User: A lysine sits in a loop of the target, an EthD family reductase from Acetobacteraceae, near a patch of nonpolar side chains. The binder facing it is a nanobody, and both chains are numbered sequentially.

Target: MFVVSVMYPTEDDTAFDFDYYMKTHIPMVQSLWTAFGVRDIRVLRGTGAPGGGQPAYLAIAHLTFPSASDFEKAVAQHGQEVMGDIPKFTNIKPLLQFSELLT

Starting nanobody: DVQLVESGGGLVQPGGSLRLSCAASGRTDNILATGWFRQAPGKAREFVVAIKAIGKKDDAVSLEGRFTISRDNAKNTVYLQINSLRPEDTAVYYCASEVIDFWSSKPGFGEYEYWGQGTLVTVSS

Computed backbone of the complex, before any changes:
């Protein structure tokens, strides 16, 4: 299984609307990308770091696809809609990482 | 893709002012930030100031408050008000945009993917 991790770094002078993210953006992504096999969308809110500091990331989402090719097709079909929605809830540029699910 | 066009450069006396404009066209819905950079003759290009496309702030300042960036999202335009100009401010001024792109290798704030062609500001000495 192919995993896309979308990570929003903690930065000064930033905003992240968790209500929009959870009620609008994540459901939109699920709806648009179900046809490409997306599953197990897991969303994490950062709460801290070792030593009591701020978390490295305010939010993290993990999206699981059957393969990298399925993600590529999902982005080709609806990626512009998903990317264009991001500025509606945050001014943070997300970092993306691609991973193989080992479990 | 985003296309950026700067305007408003010119010749100005020391102590004068100019307002530069950066008009964005093409795909603008994935823009996260717009910044101004400048390059003086024989020098490396340097960052001046940036503003996020959305957020709580509608402006930001740089260079001891002499330079103010602002945005007009209805016009897809970002402005740089440059005041109290000095001869050392002579440079080509570039705007640049940071966008969301799932295939980009430039993570984090301050990584700009699209650039204008520049507008020359000359401060007479």
């Amino acid at each position: 299984m192919f995993v896309v991790s979308v990570m929003y770094p903690t930065e000064d002078d930033t905003a992240f609307d968790f209500d929009y993210y959870m009620k609008t953006h994540i459901p939109m992504v699920q709806s648009l990308w179900t046809a490409f096999g997306v599953r197990d969308i897991r969303v994490l809110r950062g709460t801290g770091a070792p030593g009591g500091g701020q978390p490295a990331y305010l939010a993290i989402a993990h999206l699981t696809f059957p393969s990298a090719s399925d993600f590529e097709k999902a982005v080709a079909q609806h990626g512009q809609e998903v990317m264009g929605d991001i500025p509606k809830f945050t001014n943070i540029k997300p970092l993306l990482q691609f991973s193989e699910l080992l479990t | 893709d985003v296309q950026l066009v700067e305007s408003g450069g010119g010749l100005v006396q020391p102590g004068g002012s100019l307002r530069l404009s950066c008009a964005a066209s093409g795909r603008t819905d994935n823009i996260l930030a717009t910044g101004w950079f400048r390059q003086a003759p024989g020098k490396a290009r340097e960052f001046v100031v940036a503003i996020k496309a959305i957020g709580k702030k509608d402006d930001a300042v740089s260079l001891e408050g002499r330079f103010t960036i602002s945005r007009d999202n209805a016009k897809n335009t970002v402005y740089l008000q440059i005041n109290s100009l000095r001869p050392e401010d002579t440079a080509v001024y570039y705007c640049a945009s940071e966008v969301i792109d799932f295939w980009s290798s430039k993570p984090g704030f301050g990584e700009y993917e699209y650039w204008g062609q520049g507008t020359l500001v000359t401060v007479s000495s």

How do the two meet?

Expert: Every structure and outcome here is a computed estimate, not a measurement. The lysine, target K93, lies against binder L32 and E98 and forms a salt bridge with E113. CDR3 reaches the nonpolar patch through I100, F102 and W103, while CDR1 and CDR2 meet the target around Q80 to N91. Each step tests a substitution in the incumbent, the best design so far.

User: The first step is D101G in CDR3, where the aspartate grazes target M83. What happens?

Expert: It is predicted to destabilize the complex, and no reliable pose emerges. So faint a contact hardly explains that; glycine may make the loop too flexible.

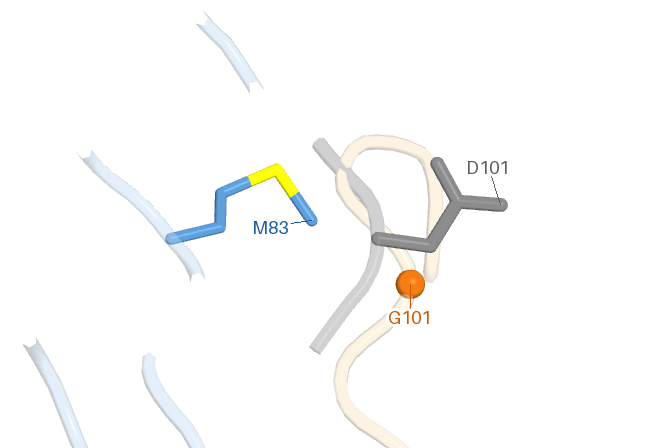
D101G beside target M83, with the old side chain gray, the new one orange and target residues blue. Throughout, dashed lines are the polar contacts of just the one model drawn; the text follows the consensus of the predictions, so the two can differ.

User: What about E98R? This CDR3 glutamate rests against target K93.

Expert: The substitution is computed to be unfavorable, leaving the docking uncertain. Arginine probably brings positive charge too close to the lysine.

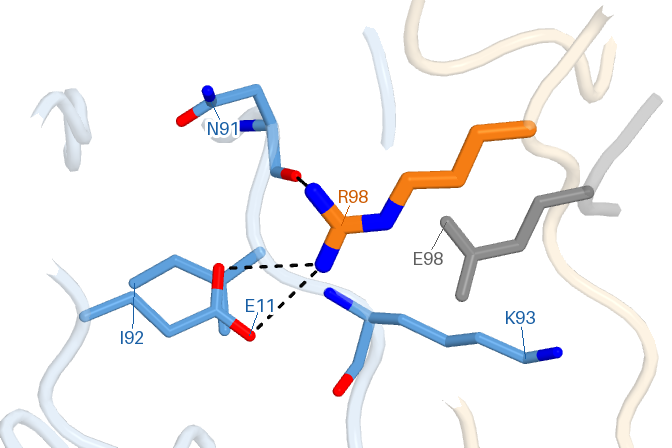
E98R with target E11, N91, I92 and K93.

User: F109, also in CDR3, only brushes target E11. How does F109N fare?

Expert: It is predicted to stabilize the complex and becomes the incumbent. N109 lies against E11 and I92 and hydrogen-bonds to the backbone of N91 and K93. Binder E111 adds a backbone hydrogen bond to K93, and F102 trades contact with W33 for I86. A small amide likely suits this loop because it can pair with backbone groups that a phenyl ring cannot.

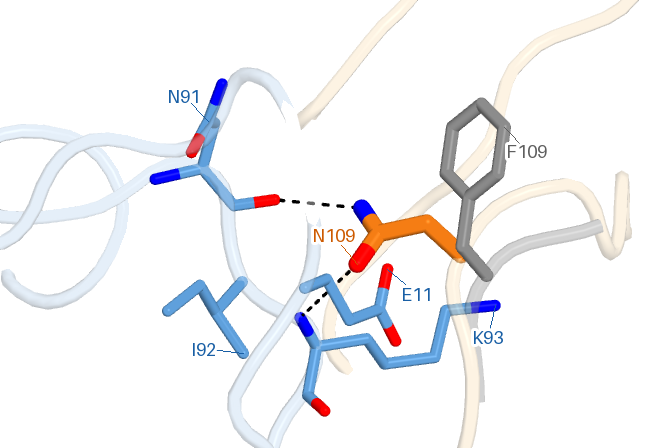
F109N with target E11, N91, I92 and K93.

User: In CDR1, N30 lightly touches target M83, G84 and P87. What does N30G do?

Expert: The computed effect is unfavorable. Glycine keeps those light contacts, but the incumbent's salt bridge from E98 to K93 disappears, as does F102's contact with I86. Asparagine may help shape CDR1 and so position its neighbors.

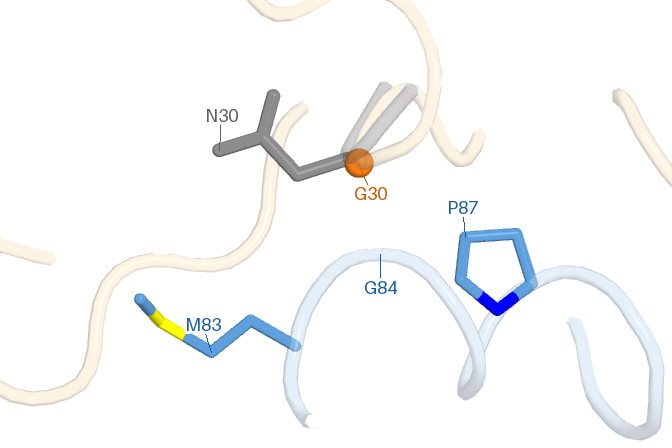
N30G near target M83, G84 and P87.

User: And I100P? The CDR3 isoleucine sits on target M83, I86 and P94.

Expert: The prediction is essentially neutral, so I100 stays. Proline keeps M83 and I86 and meets P87 in place of P94. Binder K52 gains a salt bridge with E11, and both K52 and I54 gain hydrogen bonds to N91, while R27, D29 and E98 lose interactions. These shifts may cancel.

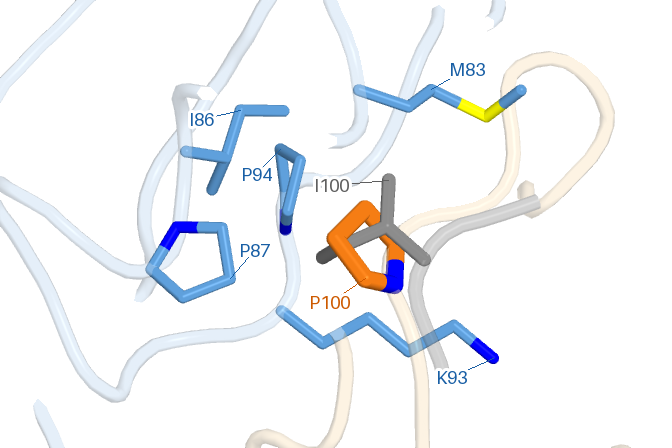
I100P with target M83, I86, P87, K93 and P94.

User: L32 in CDR1 nestles against target P87, N91 and K93. What comes of L32D?

Expert: It is predicted to destabilize the complex severely, and the nanobody has no dependable placement. Although aspartate might seem a partner for K93, leucine probably fits against the proline ring and the lysine's hydrocarbon stem, where burying a charge is costly.

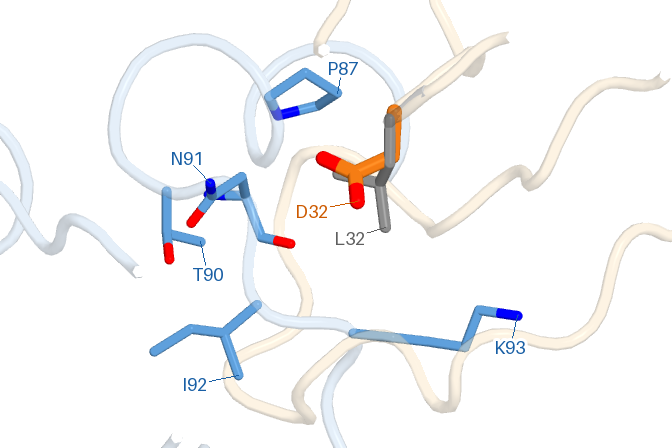
L32D, laid onto the earlier design's pose, with target P87, T90, N91, I92 and K93.

User: W103 in CDR3 covers target F71, E72, V75 and F98. How about W103M?

Expert: Little change is predicted, and the incumbent keeps its tryptophan. Methionine makes no lasting target contact. N109 gains a hydrogen bond to E11 but loses the one to N91, and I100 leaves P94. The contacts do not explain why the large ring is so dispensable.

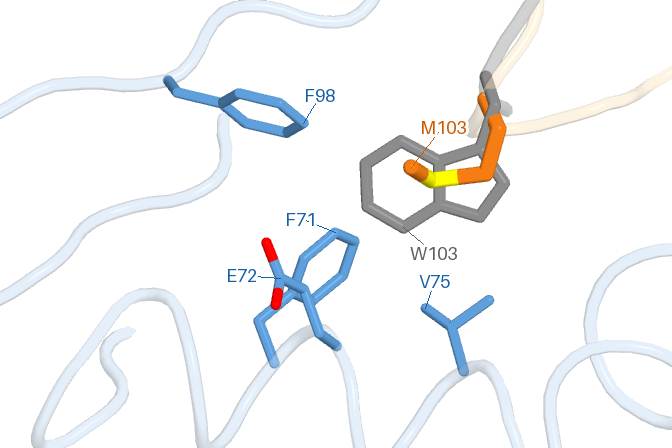
W103M with target F71, E72, V75 and F98.

User: S105 in CDR3 has no consistent contact with the target. What follows from S105W?

Expert: This is computed to be highly unfavorable, with no trustworthy pose. The bulky ring may crowd the interface or distort the loop.

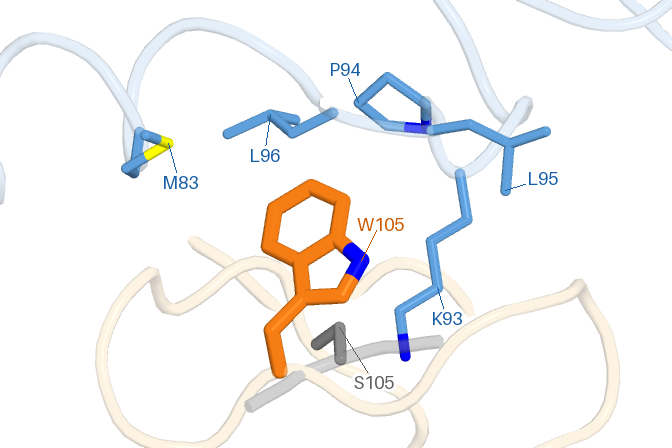
S105W near target M83, K93, P94, L95 and L96.

User: Back at N30, which skims target M83, G84 and P87, what does N30F give?

Expert: The substitution is predicted to destabilize the complex. Phenylalanine settles on Q80, M83 and G84, while F102 loses V82. With glycine also unfavorable, asparagine's contribution may lie in loop geometry more than in direct contact.

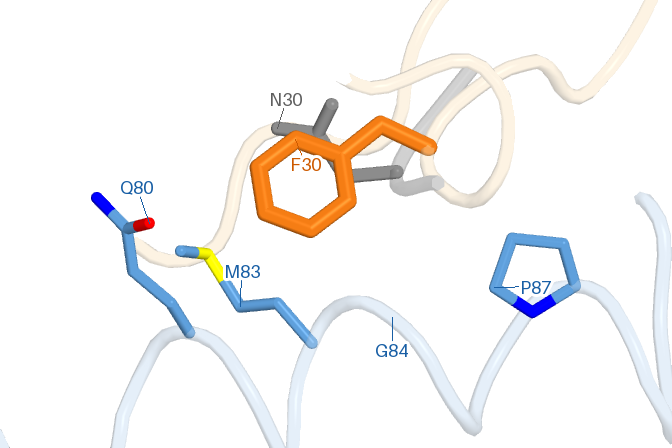
N30F with target Q80, M83, G84 and P87.

User: I100V removes a methyl group from the side chain on target M83, I86 and P94. What is the result?

Expert: It is computed to be favorable, and V100 joins N109 in the incumbent. Valine retains those contacts and adds P87. The shorter nonpolar side chain probably seats more snugly.

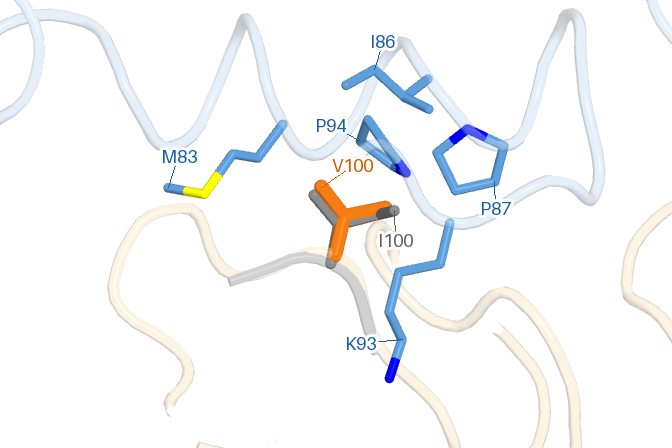
I100V with target M83, I86, P87, K93 and P94.

User: With V100 in place, N30 still grazes target M83, G84 and P87. How does N30F do now?

Expert: Again the prediction is unfavorable. The ring meets Q80, M83 and G84 as before. Binder K52 and S104 gain hydrogen bonds, but E98 loses its salt bridge to K93 and K106 its backbone bond to the same residue. The added packing seems to disturb interactions elsewhere.

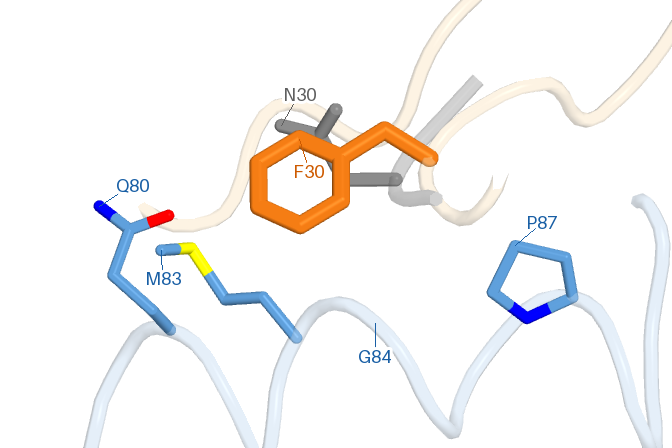
N30F in the V100 design, with target Q80, M83, G84 and P87.

User: F102 in CDR3 presses on target V82, M83, I86 and L96. What about F102G?

Expert: Removing the ring is predicted to destabilize the complex. Glycine only skims M83, and W103 picks up M83 while losing F98. Hydrogen bonds also shift, including the loss of N109's bond to N91. The nonpolar patch is probably left poorly filled.

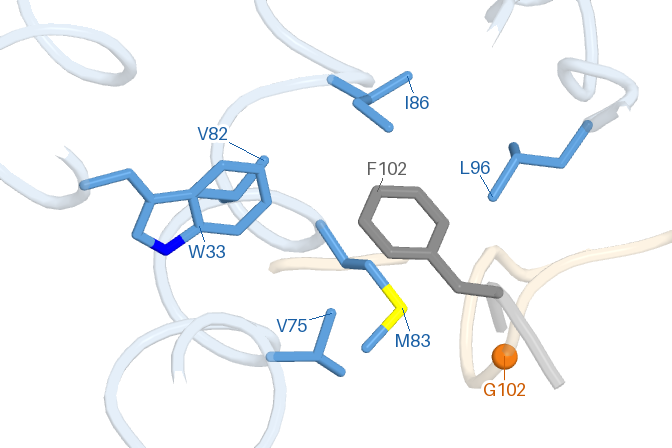
F102G with target W33, V75, V82, M83, I86 and L96.

User: In CDR2, I54 lies on target F89 and T90, and its backbone hydrogen-bonds to N91. How does I54L turn out?

Expert: The change is computed to be favorable and is carried forward. Leucine keeps F89 and T90, while the backbone bond to N91 now comes from binder A53. Moving the branch point away from the backbone may let CDR2 settle better, though the contacts differ little.

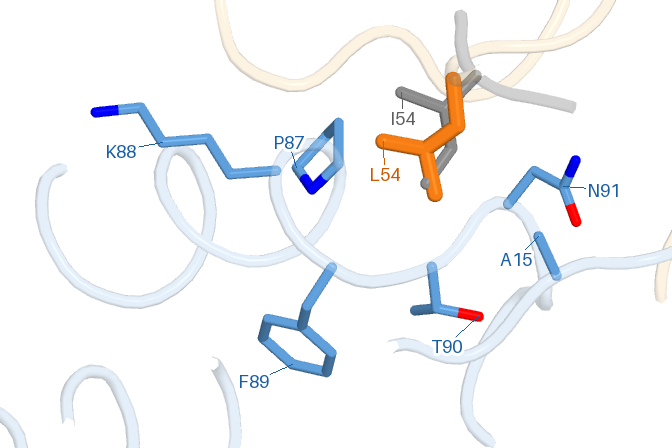
I54L with target A15, P87, K88, F89, T90 and N91.

User: And L54F, replacing that leucine on target F89 and T90?

Expert: Predicted stability is about the same, so L54 remains. Phenylalanine also reaches A15, P87, K88 and N91, but A53's bond to N91 is lost, perhaps offsetting the broader packing.

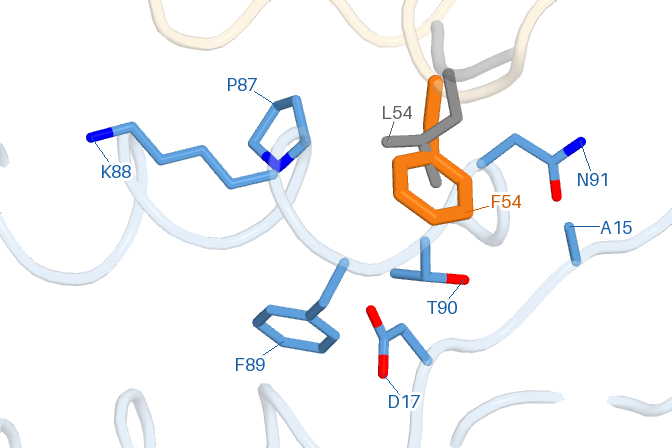
L54F with target A15, D17, P87, K88, F89, T90 and N91.

User: L32Y puts an aromatic ring where leucine meets target P87, N91 and K93. What happens?

Expert: It is predicted to destabilize the complex greatly, and no convincing pose is found. Taken with L32D, this suggests a tight nonpolar space that accepts neither charge nor extra bulk.

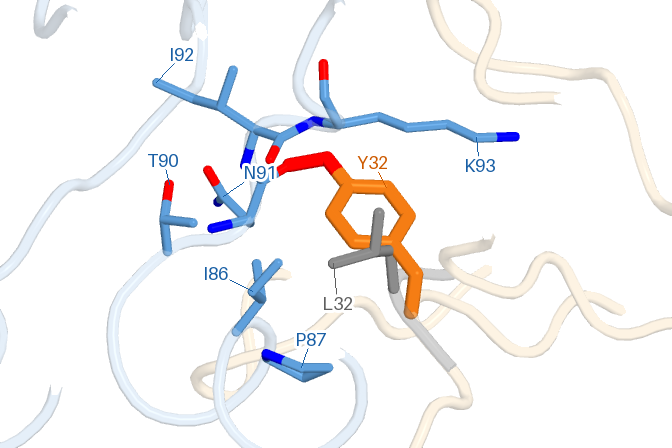
L32Y with target I86, P87, T90, N91, I92 and K93.

User: V100 touches target M83, I86, P87 and P94. What does the similarly sized V100N do?

Expert: The computed effect is strongly unfavorable, and the binding mode is unresolved. Isoleucine, proline and valine all offer hydrocarbon here, whereas an amide would likely be buried without hydrogen-bond partners.

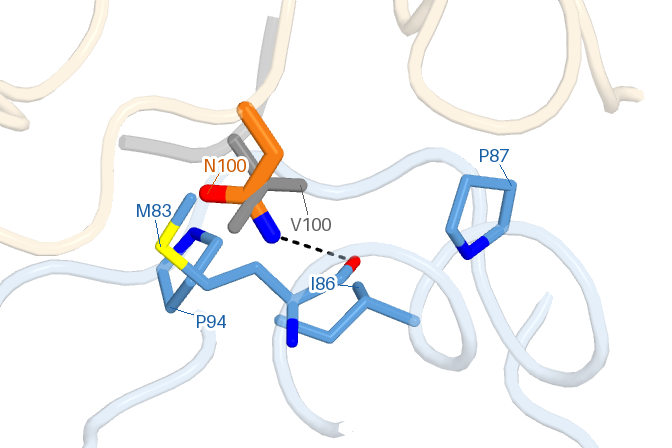
V100N with target M83, I86, P87 and P94.

User: How does L32D fare in the present incumbent, where leucine still contacts target P87, N91 and K93?

Expert: Once more it is computed to be very unfavorable, without a reliable pose. V100 and L54 do not appear to ease the cost of a charge here.

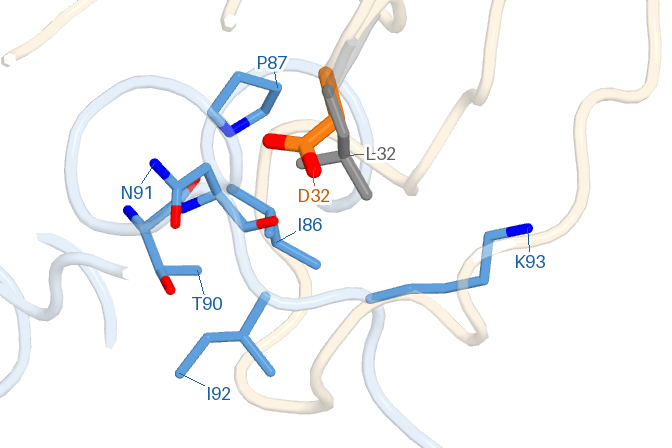
L32D, overlaid on the earlier design's pose, with target I86, P87, T90, N91, I92 and K93.

User: F102Y adds a hydroxyl to the ring, which now lies on target V75, V82, M83, I86 and L96. What is the outcome?

Expert: It is predicted to destabilize the complex sharply, leaving the docking in doubt. The hydroxyl may clash or be stranded among nonpolar groups. Glycine's milder penalty suggests that an ill-fitting side chain costs more here than a gap.

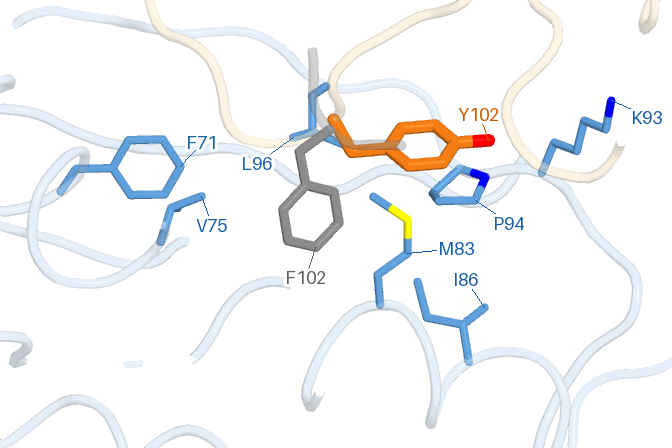
F102Y with target F71, V75, M83, I86, K93, P94 and L96.

User: Which design is best overall?

Expert: The one carrying F109N, I100V and I54L. Its computed complex is far more favorable than the starting one, and its interface is predicted with confidence.

Final nanobody: DVQLVESGGGLVQPGGSLRLSCAASGRTDNILATGWFRQAPGKAREFVVAIKALGKKDDAVSLEGRFTISRDNAKNTVYLQINSLRPEDTAVYYCASEVVDFWSSKPGNGEYEYWGQGTLVTVSS

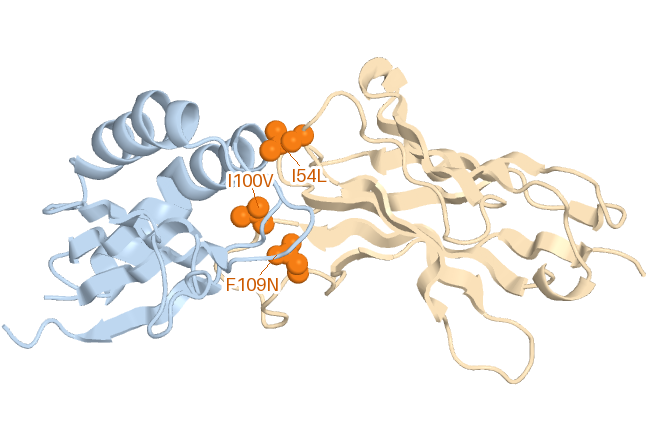
The whole final complex, with the target pale blue, the binder pale orange and side chains that differ from the start as orange spheres.

User: So what does this target want from a binder?

Expert: The predictions favor closely fitted nonpolar side chains: leucine at binder position 32 against target P87 and K93, valine at 100 on M83, I86, P87 and P94, and phenylalanine at 102 among V75, V82, M83, I86 and L96. At 54, leucine or phenylalanine suits F89 and T90.

They also favor polar partners for the target loop from N91 to K93. Binder N109 bonds to its backbone, and E98 and E113 pair with the lysine, although E113 is untested. N30 and D101 are best kept despite their faint contacts, while W103 can give way to methionine with little predicted change.

The changes to avoid, by these predictions, are charge or bulk at 32, polar groups at 100 or 102, arginine at 98, tryptophan at 105, phenylalanine at 30, and glycine at 30, 101 or 102.